Substitutions in an antibody Fv modelled against a DUF2255 family protein

The target was a DUF2255 family protein from a Chloroflexota bacterium: MEIETVSRDGVVHRTIIWIVADDRDAHVRSVRGARGRWYRELRDRPEGALILAGNRVPVRGVAASDAASIELVSDLLRAKYGHRSAASTESMLTPETLPTTLRLEPA

The starting Fv comprised a heavy and a light variable domain: VH: EVQLVQSGAEVKKPGASVKVSCKASGYNILKYFMYWVRQAPGQGLEWIGEIYPILNETNFNEKFKSRATLTVDTSTSTAYLELSSLRSEDTAVYYCARGVFLNYWGQGTLVTVSS VL: DIQMTQSPSSLSASVGDRVTITCKASQNINDDLAWFQQKPGKAPKGLIYSASTLQSGVPSRFSGSGSGTDFTLTISSLQPEDFATYYCQQYYSDALTFGQGTKVEIK

Backbone model:
Amino acid sequence: MEIETVSRDGVVHRTIIWIVADDRDAHVRSVRGARGRWYRELRDRPEGALILAGNRVPVRGVAASDAASIELVSDLLRAKYGHRSAASTESMLTPETLPTTLRLEPA
Amino acid sequence: EVQLVQSGAEVKKPGASVKVSCKASGYNILKYFMYWVRQAPGQGLEWIGEIYPILNETNFNEKFKSRATLTVDTSTSTAYLELSSLRSEDTAVYYCARGVFLNYWGQGTLVTVSS
Amino acid sequence: DIQMTQSPSSLSASVGDRVTITCKASQNINDDLAWFQQKPGKAPKGLIYSASTLQSGVPSRFSGSGSGTDFTLTISSLQPEDFATYYCQQYYSDALTFGQGTKVEIK
Repeated sequence: MEIETVSRDGVVHRTIIWIVADDRDAHVRSVRGARGRWYRELRDRPEGALILAGNRVPVRGVAASDAASIELVSDLLRAKYGHRSAASTESMLTPETLPTTLRLEPA
Repeated sequence: EVQLVQSGAEVKKPGASVKVSCKASGYNILKYFMYWVRQAPGQGLEWIGEIYPILNETNFNEKFKSRATLTVDTSTSTAYLELSSLRSEDTAVYYCARGVFLNYWGQGTLVTVSS
Repeated sequence: DIQMTQSPSSLSASVGDRVTITCKASQNINDDLAWFQQKPGKAPKGLIYSASTLQSGVPSRFSGSGSGTDFTLTISSLQPEDFATYYCQQYYSDALTFGQGTKVEIK
């Protein structure tokens, strides 16, 4: 799945991301922590999009870096991806990545 | 207790290479960014580059990109900076620092480049 | 690259003085700014990150403020151990950059 973000100069970027959801919201986390380009761009301009099977779904990124949200998203990441890729899942659970937890809301 | 202990001072001739080590203890070196910063005598701080060991990814100041190599040996918990094609203006104290906020610093390694 | 300009380059002050140091970024860096203290012959020591958050163990006489392009480090009552060089540093962009430093000297 890709997230679409826009730079300050108006350049559109699409980045492959991991996405998790509960009954209410979708969530994302930057595997590169605060250094991730899509994360920085979405912080600057919260209006982005998900690319789902070639379809563009507008979203708004909202900070979800409180302790409860971080733990929820960590649990969802373990549940969805932990069986298939333990190493890649661990890379999403580092102290560098946790503060980059975002909720994606419909735009 | 987080500690970063760097290798000792080096004296090099122009055109040589240097490899500075930074041994980490008190945390898992895999899970944090490691930054390299230098300071020429009487000058300010200059970022060289960073490595994120869990992804094995690097990012460099363009000034150093062609001459710098960053590696990590997780079995020894040691990060390395290698700088090649040394010039006199590379004379500096070289520091390693951990994490996106550069919270922990090594003691520094003086590299002197002279003919 | 984002240029970081500190003012003043140096200052002389007495114990007990209120000291302010400014840092200006050449473009908006949100609050992705850190302050460091460095004494002669020593490695830098982190004081503040995220513009205003004190590092663990840093005395409360240090404070940071600002967002966007203009940032300030304040020492409310200068102590003998505070005579040092101070650097600001942005971590917003891919290329990390430091200010040129501000030397705080004893009057």

The site was rich in arginine and spanned both loops and helices. In the starting model, the heavy chain covered target Val31, Arg32, Glu90, Ser91 and Thr94 to Glu96, while the light chain met target Arg8, Arg40, Arg43 and Asp44. Both chains engaged target Arg35.

Residues were numbered sequentially along each chain, and binder residues are labelled heavy or light. All structures and changes in binding were computed, not measured. Each mutant was built from and compared with the baseline, the best design up to that point.

The predicted verdict on heavy G99Y + light N30H was reduced binding. Heavy Gly99 in CDR-H3 had grazed target Glu96, and light Asn30 in CDR-L1 had hydrogen-bonded to target Asp44. The mutant could not be placed reliably on the target. Crowding by the tyrosine and loss of the hydrogen bond were both plausible causes, but could not be separated.

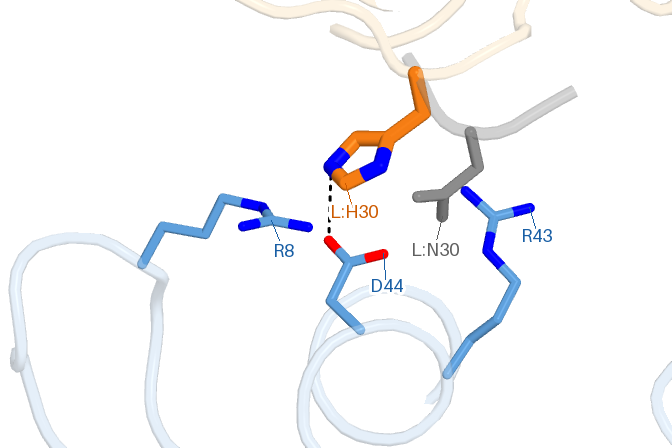
Light N30H near target Arg8, Arg43 and Asp44, with the old side chain in gray, the new one in orange and target residues in blue. Here and below, any dashes link polar atoms that lie close in one sampled model; the text goes by what most predictions agree on, which may be fewer bonds.

Heavy Y52E gave a modelled interface that was likely worse than the baseline's. In CDR-H2, the tyrosine had hydrogen-bonded to target Thr94 and rested against target Glu96. No dependable binding geometry emerged with glutamate, perhaps because it removed an aromatic surface and brought a negative charge near target Glu96.

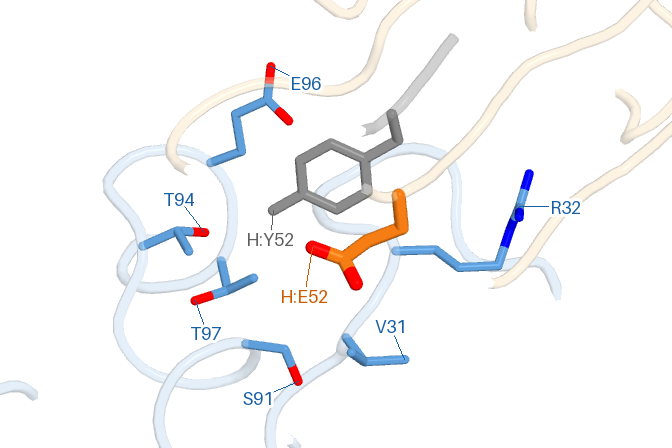
Heavy Y52E with target Val31, Arg32, Ser91, Thr94, Glu96 and Thr97.

For heavy K31L + Y52F, predicted binding went up, and this mutant became the baseline. Heavy Lys31 in CDR-H1 had lain against target Glu90 and Thr94, forming a salt bridge with the former, whereas leucine packed against target Glu90 and Ser91. Lacking the hydroxyl, heavy Phe52 left target Thr94 and Glu96 for Val31 and Arg32. Heavy Tyr32 picked up target Thr94, while heavy Phe33 lost target Glu96 and heavy Leu55 lost target Val31. Nonpolar packing may have outweighed the lost polar bonds, although neither substitution was tested alone.

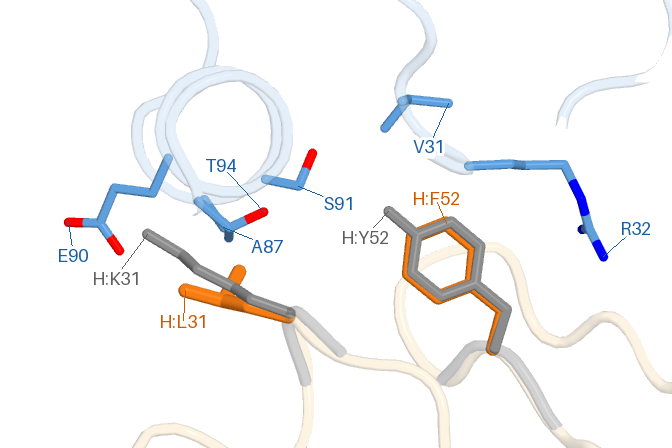
Heavy K31L + Y52F, with the old binder laid onto the new pose, near target Val31, Arg32, Glu90, Ser91 and Thr94.

With heavy L31F, the modelled hold on the target loosened. Phenylalanine kept the leucine's contacts with target Glu90 and Ser91 and also reached Ala87, and heavy Arg98 gained a salt bridge to target Glu96. These added contacts did not explain the decline.

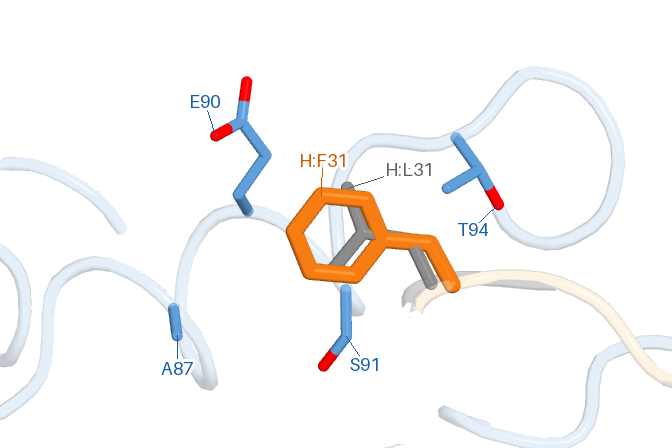
Heavy L31F beside target Ala87, Glu90, Ser91 and Thr94.

The computed result for light S93T was essentially unchanged binding, and serine was retained. Both residues at this CDR-L3 position made a backbone hydrogen bond to target Arg35, which was presumably indifferent to the extra methyl group.

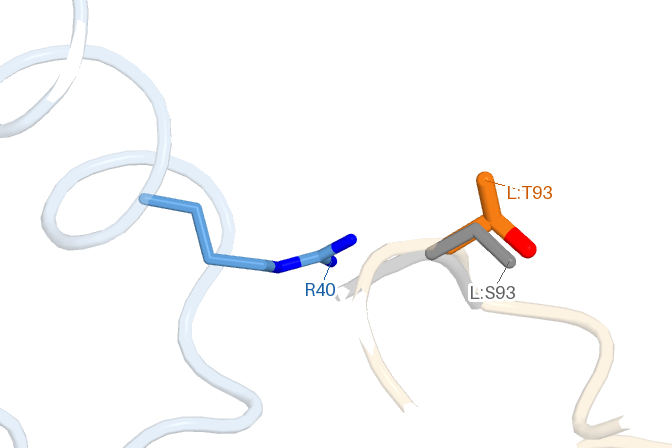
Light S93T shown with target Arg40.

The interface of heavy F52Y + G99R was predicted to be far worse than that of the baseline. Heavy Phe52 had lain against target Val31 and Arg32, and heavy Gly99 at the edge of target Glu96, but the mutant's position was uncertain. Because tyrosine had been accommodated at heavy position 52 in the starting design, suspicion fell more on the bulky arginine, though its effect was not isolated.

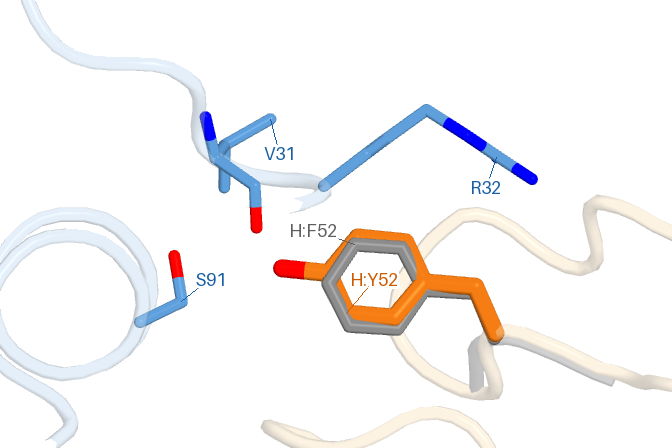
Heavy F52Y, with the mutant laid onto the earlier design's pose, near target Val31, Arg32 and Ser91.

For light N30L, predicted binding stayed about level, and the baseline was kept. The asparagine's hydrogen bonds to target Arg8 and Asp44 gave way to leucine packing against target Arg43. Heavy Arg98 and Phe101 also gained contacts with target Glu96, so gains and losses may have cancelled.

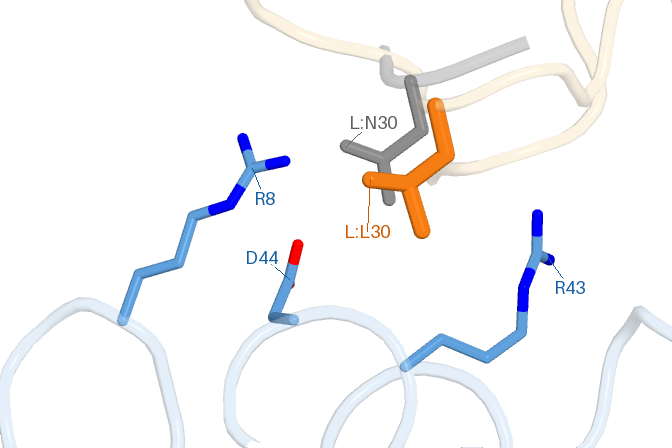
Light N30L among target Arg8, Arg43 and Asp44.

With heavy F101Y + L102M, the computed hold tightened, and both substitutions were carried forward. Neither original CDR-H3 residue had a persistent contact with the target. The tyrosine only brushed target Ala34, and the methionine made no lasting contact. An effect on loop shape or on packing within the Fv was possible, but the contacts did not account for the gain.

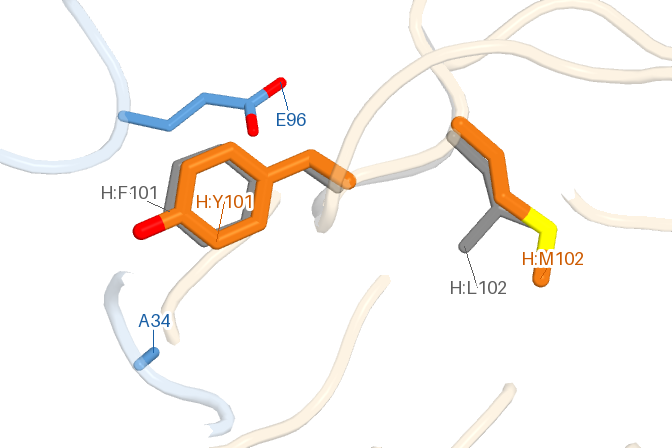
Heavy F101Y + L102M with target Ala34 and Glu96.

The predicted verdict on heavy F33P was greatly improved binding, making it the new baseline. The CDR-H1 phenylalanine had packed against target Arg32 and Arg35, whereas proline merely skirted target Glu96. The contacts of CDR-H2 shifted as well: heavy Phe52 exchanged target Val31 for Arg35, heavy Ile54 reached target Ser88, and heavy Leu55 regained target Val31. Removing the large ring may have let CDR-H2 settle more closely, and proline may also have stiffened its own loop.

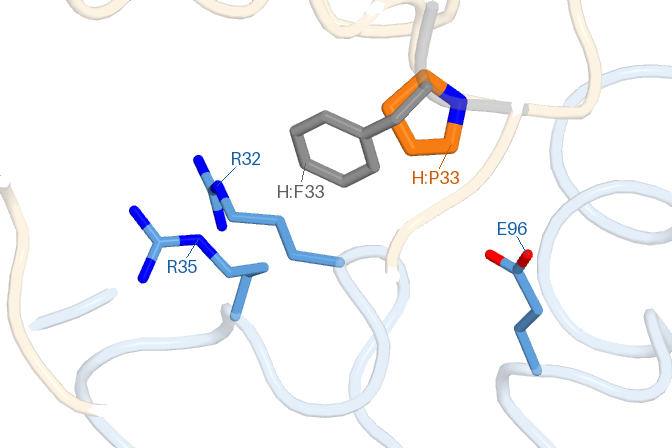
Heavy F33P near target Arg32, Arg35 and Glu96.

Light N28W gave a modelled interface about equal to the baseline's and was not adopted. Tryptophan at this CDR-L1 position kept the packing against target Arg8 and extended to Asp44, but the backbone hydrogen bond to Arg8 disappeared. Light Asn30 and Tyr92 also lost hydrogen bonds to that arginine. Target Arg43 lost its salt bridge with light Asp31 and gained packing from light Asn30. The added packing apparently offset the polar losses.

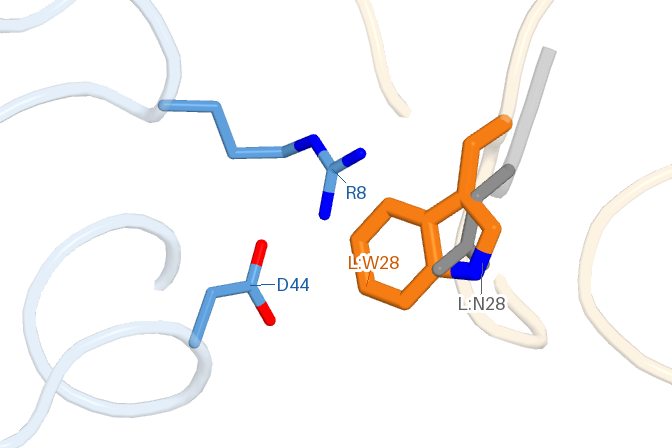
Light N28W beside target Arg8 and Asp44.

For heavy F52I + G99K, predicted binding fell sharply. Heavy Phe52 had rested on target Arg32 and Arg35, with heavy Gly99 just reaching target Glu96, and the mutant yielded no trustworthy arrangement. Isoleucine lacks the flat face that suits packing against arginine, and lysine may not have fitted in place of glycine. Either could have been responsible.

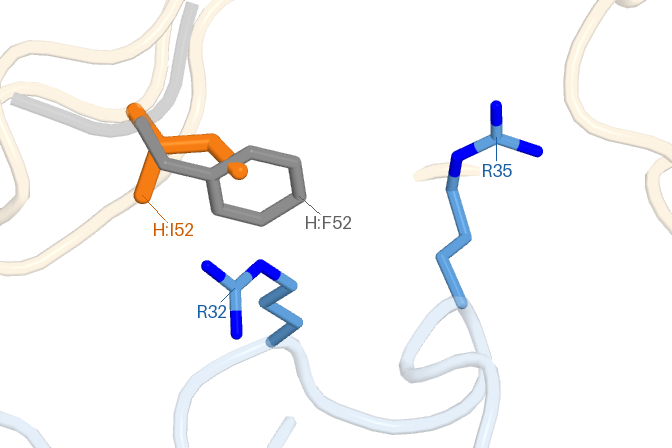
Heavy F52I with target Arg32 and Arg35.

With heavy F52W + light L96F, the expected hold became far looser. Tryptophan still contacted target Arg32 and Arg35, and the CDR-L3 phenylalanine, like the leucine before it, contacted target Arg35. The unchanged partners left the loss unexplained, although enlarging both side chains around the same arginine could have strained the fit.

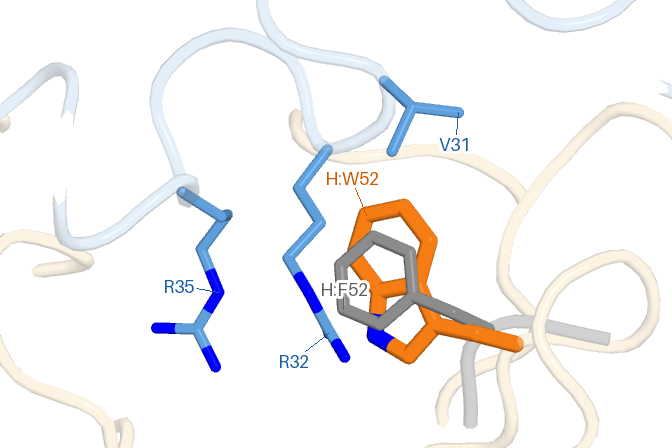
Heavy F52W near target Val31, Arg32 and Arg35.

The computed result for heavy Y32S was greatly reduced binding. The CDR-H1 tyrosine had lain across target Thr94 and Glu96, whereas serine scarcely reached the latter. Since serine retains a hydroxyl, the loss pointed to the size and packing surface of the ring.

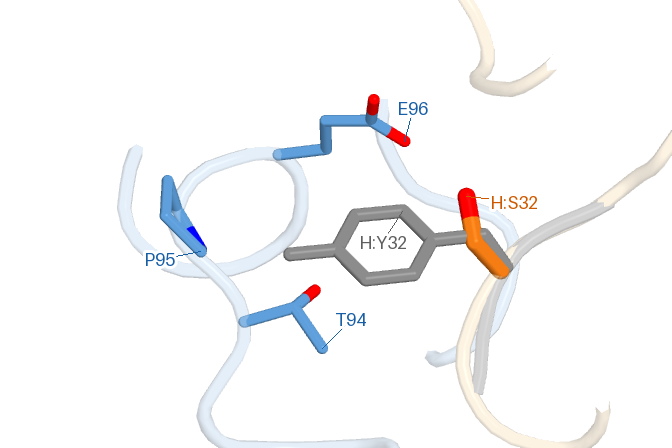
Heavy Y32S beside target Thr94, Pro95 and Glu96.

The interface of heavy E57D was predicted to be comparable to the baseline's, and glutamate was kept. Both acids at this CDR-H2 position formed a salt bridge with target Arg32, suggesting that the flexible arginine could accommodate the shorter partner.

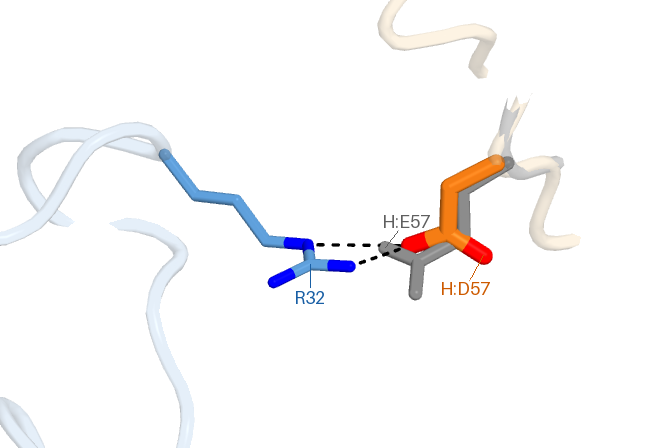
Heavy E57D with target Arg32.

For light N28D, predicted binding hardly moved, and the baseline stood. Aspartate preserved the packing and backbone hydrogen bond with target Arg8 and added a salt bridge to it. Meanwhile, light Asn30 lost its hydrogen bond to that arginine and packed against target Arg43. The new charge pair may simply have replaced one polar interaction with another.

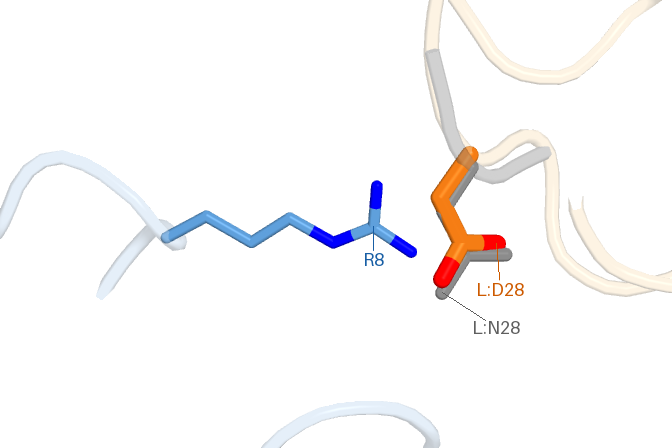
Light N28D with target Arg8.

The best design overall carried heavy K31L + F33P + Y52F + F101Y + L102M and the original light chain. It was predicted to bind far better than the starting Fv, and its interface was modelled with confidence.

Its sequence was: VH: EVQLVQSGAEVKKPGASVKVSCKASGYNILLYPMYWVRQAPGQGLEWIGEIFPILNETNFNEKFKSRATLTVDTSTSTAYLELSSLRSEDTAVYYCARGVYMNYWGQGTLVTVSS VL: DIQMTQSPSSLSASVGDRVTITCKASQNINDDLAWFQQKPGKAPKGLIYSASTLQSGVPSRFSGSGSGTDFTLTISSLQPEDFATYYCQQYYSDALTFGQGTKVEIK

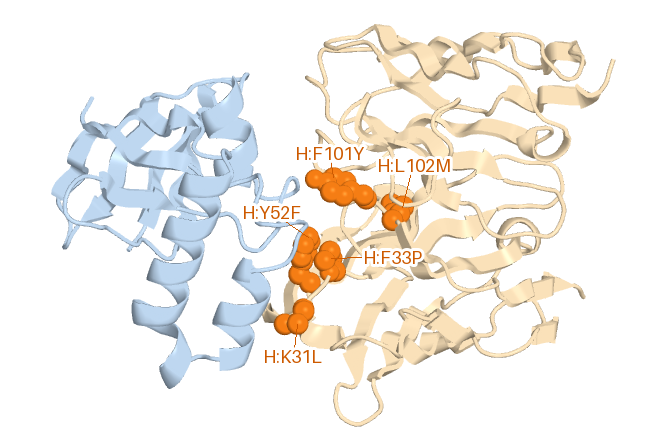
The whole final complex, with the target in pale blue, the binder in pale orange and side chains that differ from the start as orange spheres.

Taken together, the predictions favored a binder that met the target's arginines with acids and supplied closely fitted packing beside them. In the final model, heavy Glu50 paired with target Arg35, heavy Glu57 with target Arg32, light Asp31 and Asp32 with target Arg43, and light Asp94 with target Arg40. Of these acids only heavy Glu57 was varied, and aspartate served about as well. Light Tyr92 bridged target Arg8 and Asp44, while backbone hydrogen bonds tied CDR-L3 to target Arg35 and heavy Val100 to target Glu96.

On the heavy chain, the clearest preferences were leucine over phenylalanine at 31, the tyrosine ring at 32 and compact proline over phenylalanine at 33. Heavy Phe52, lying on target Arg32 and Arg35, was favored only as part of a pair, as were heavy Met102 and Tyr101, the latter ending up against target Glu96. The predictions argued against glutamate at heavy 52 and against enlarging heavy 52 and light 96 together. They also favored keeping heavy Gly99, since every mutant with a large residue there fared worse, although each carried a second substitution. The single substitutions at light 28, 30 and 93 were tolerated but brought no predicted gain.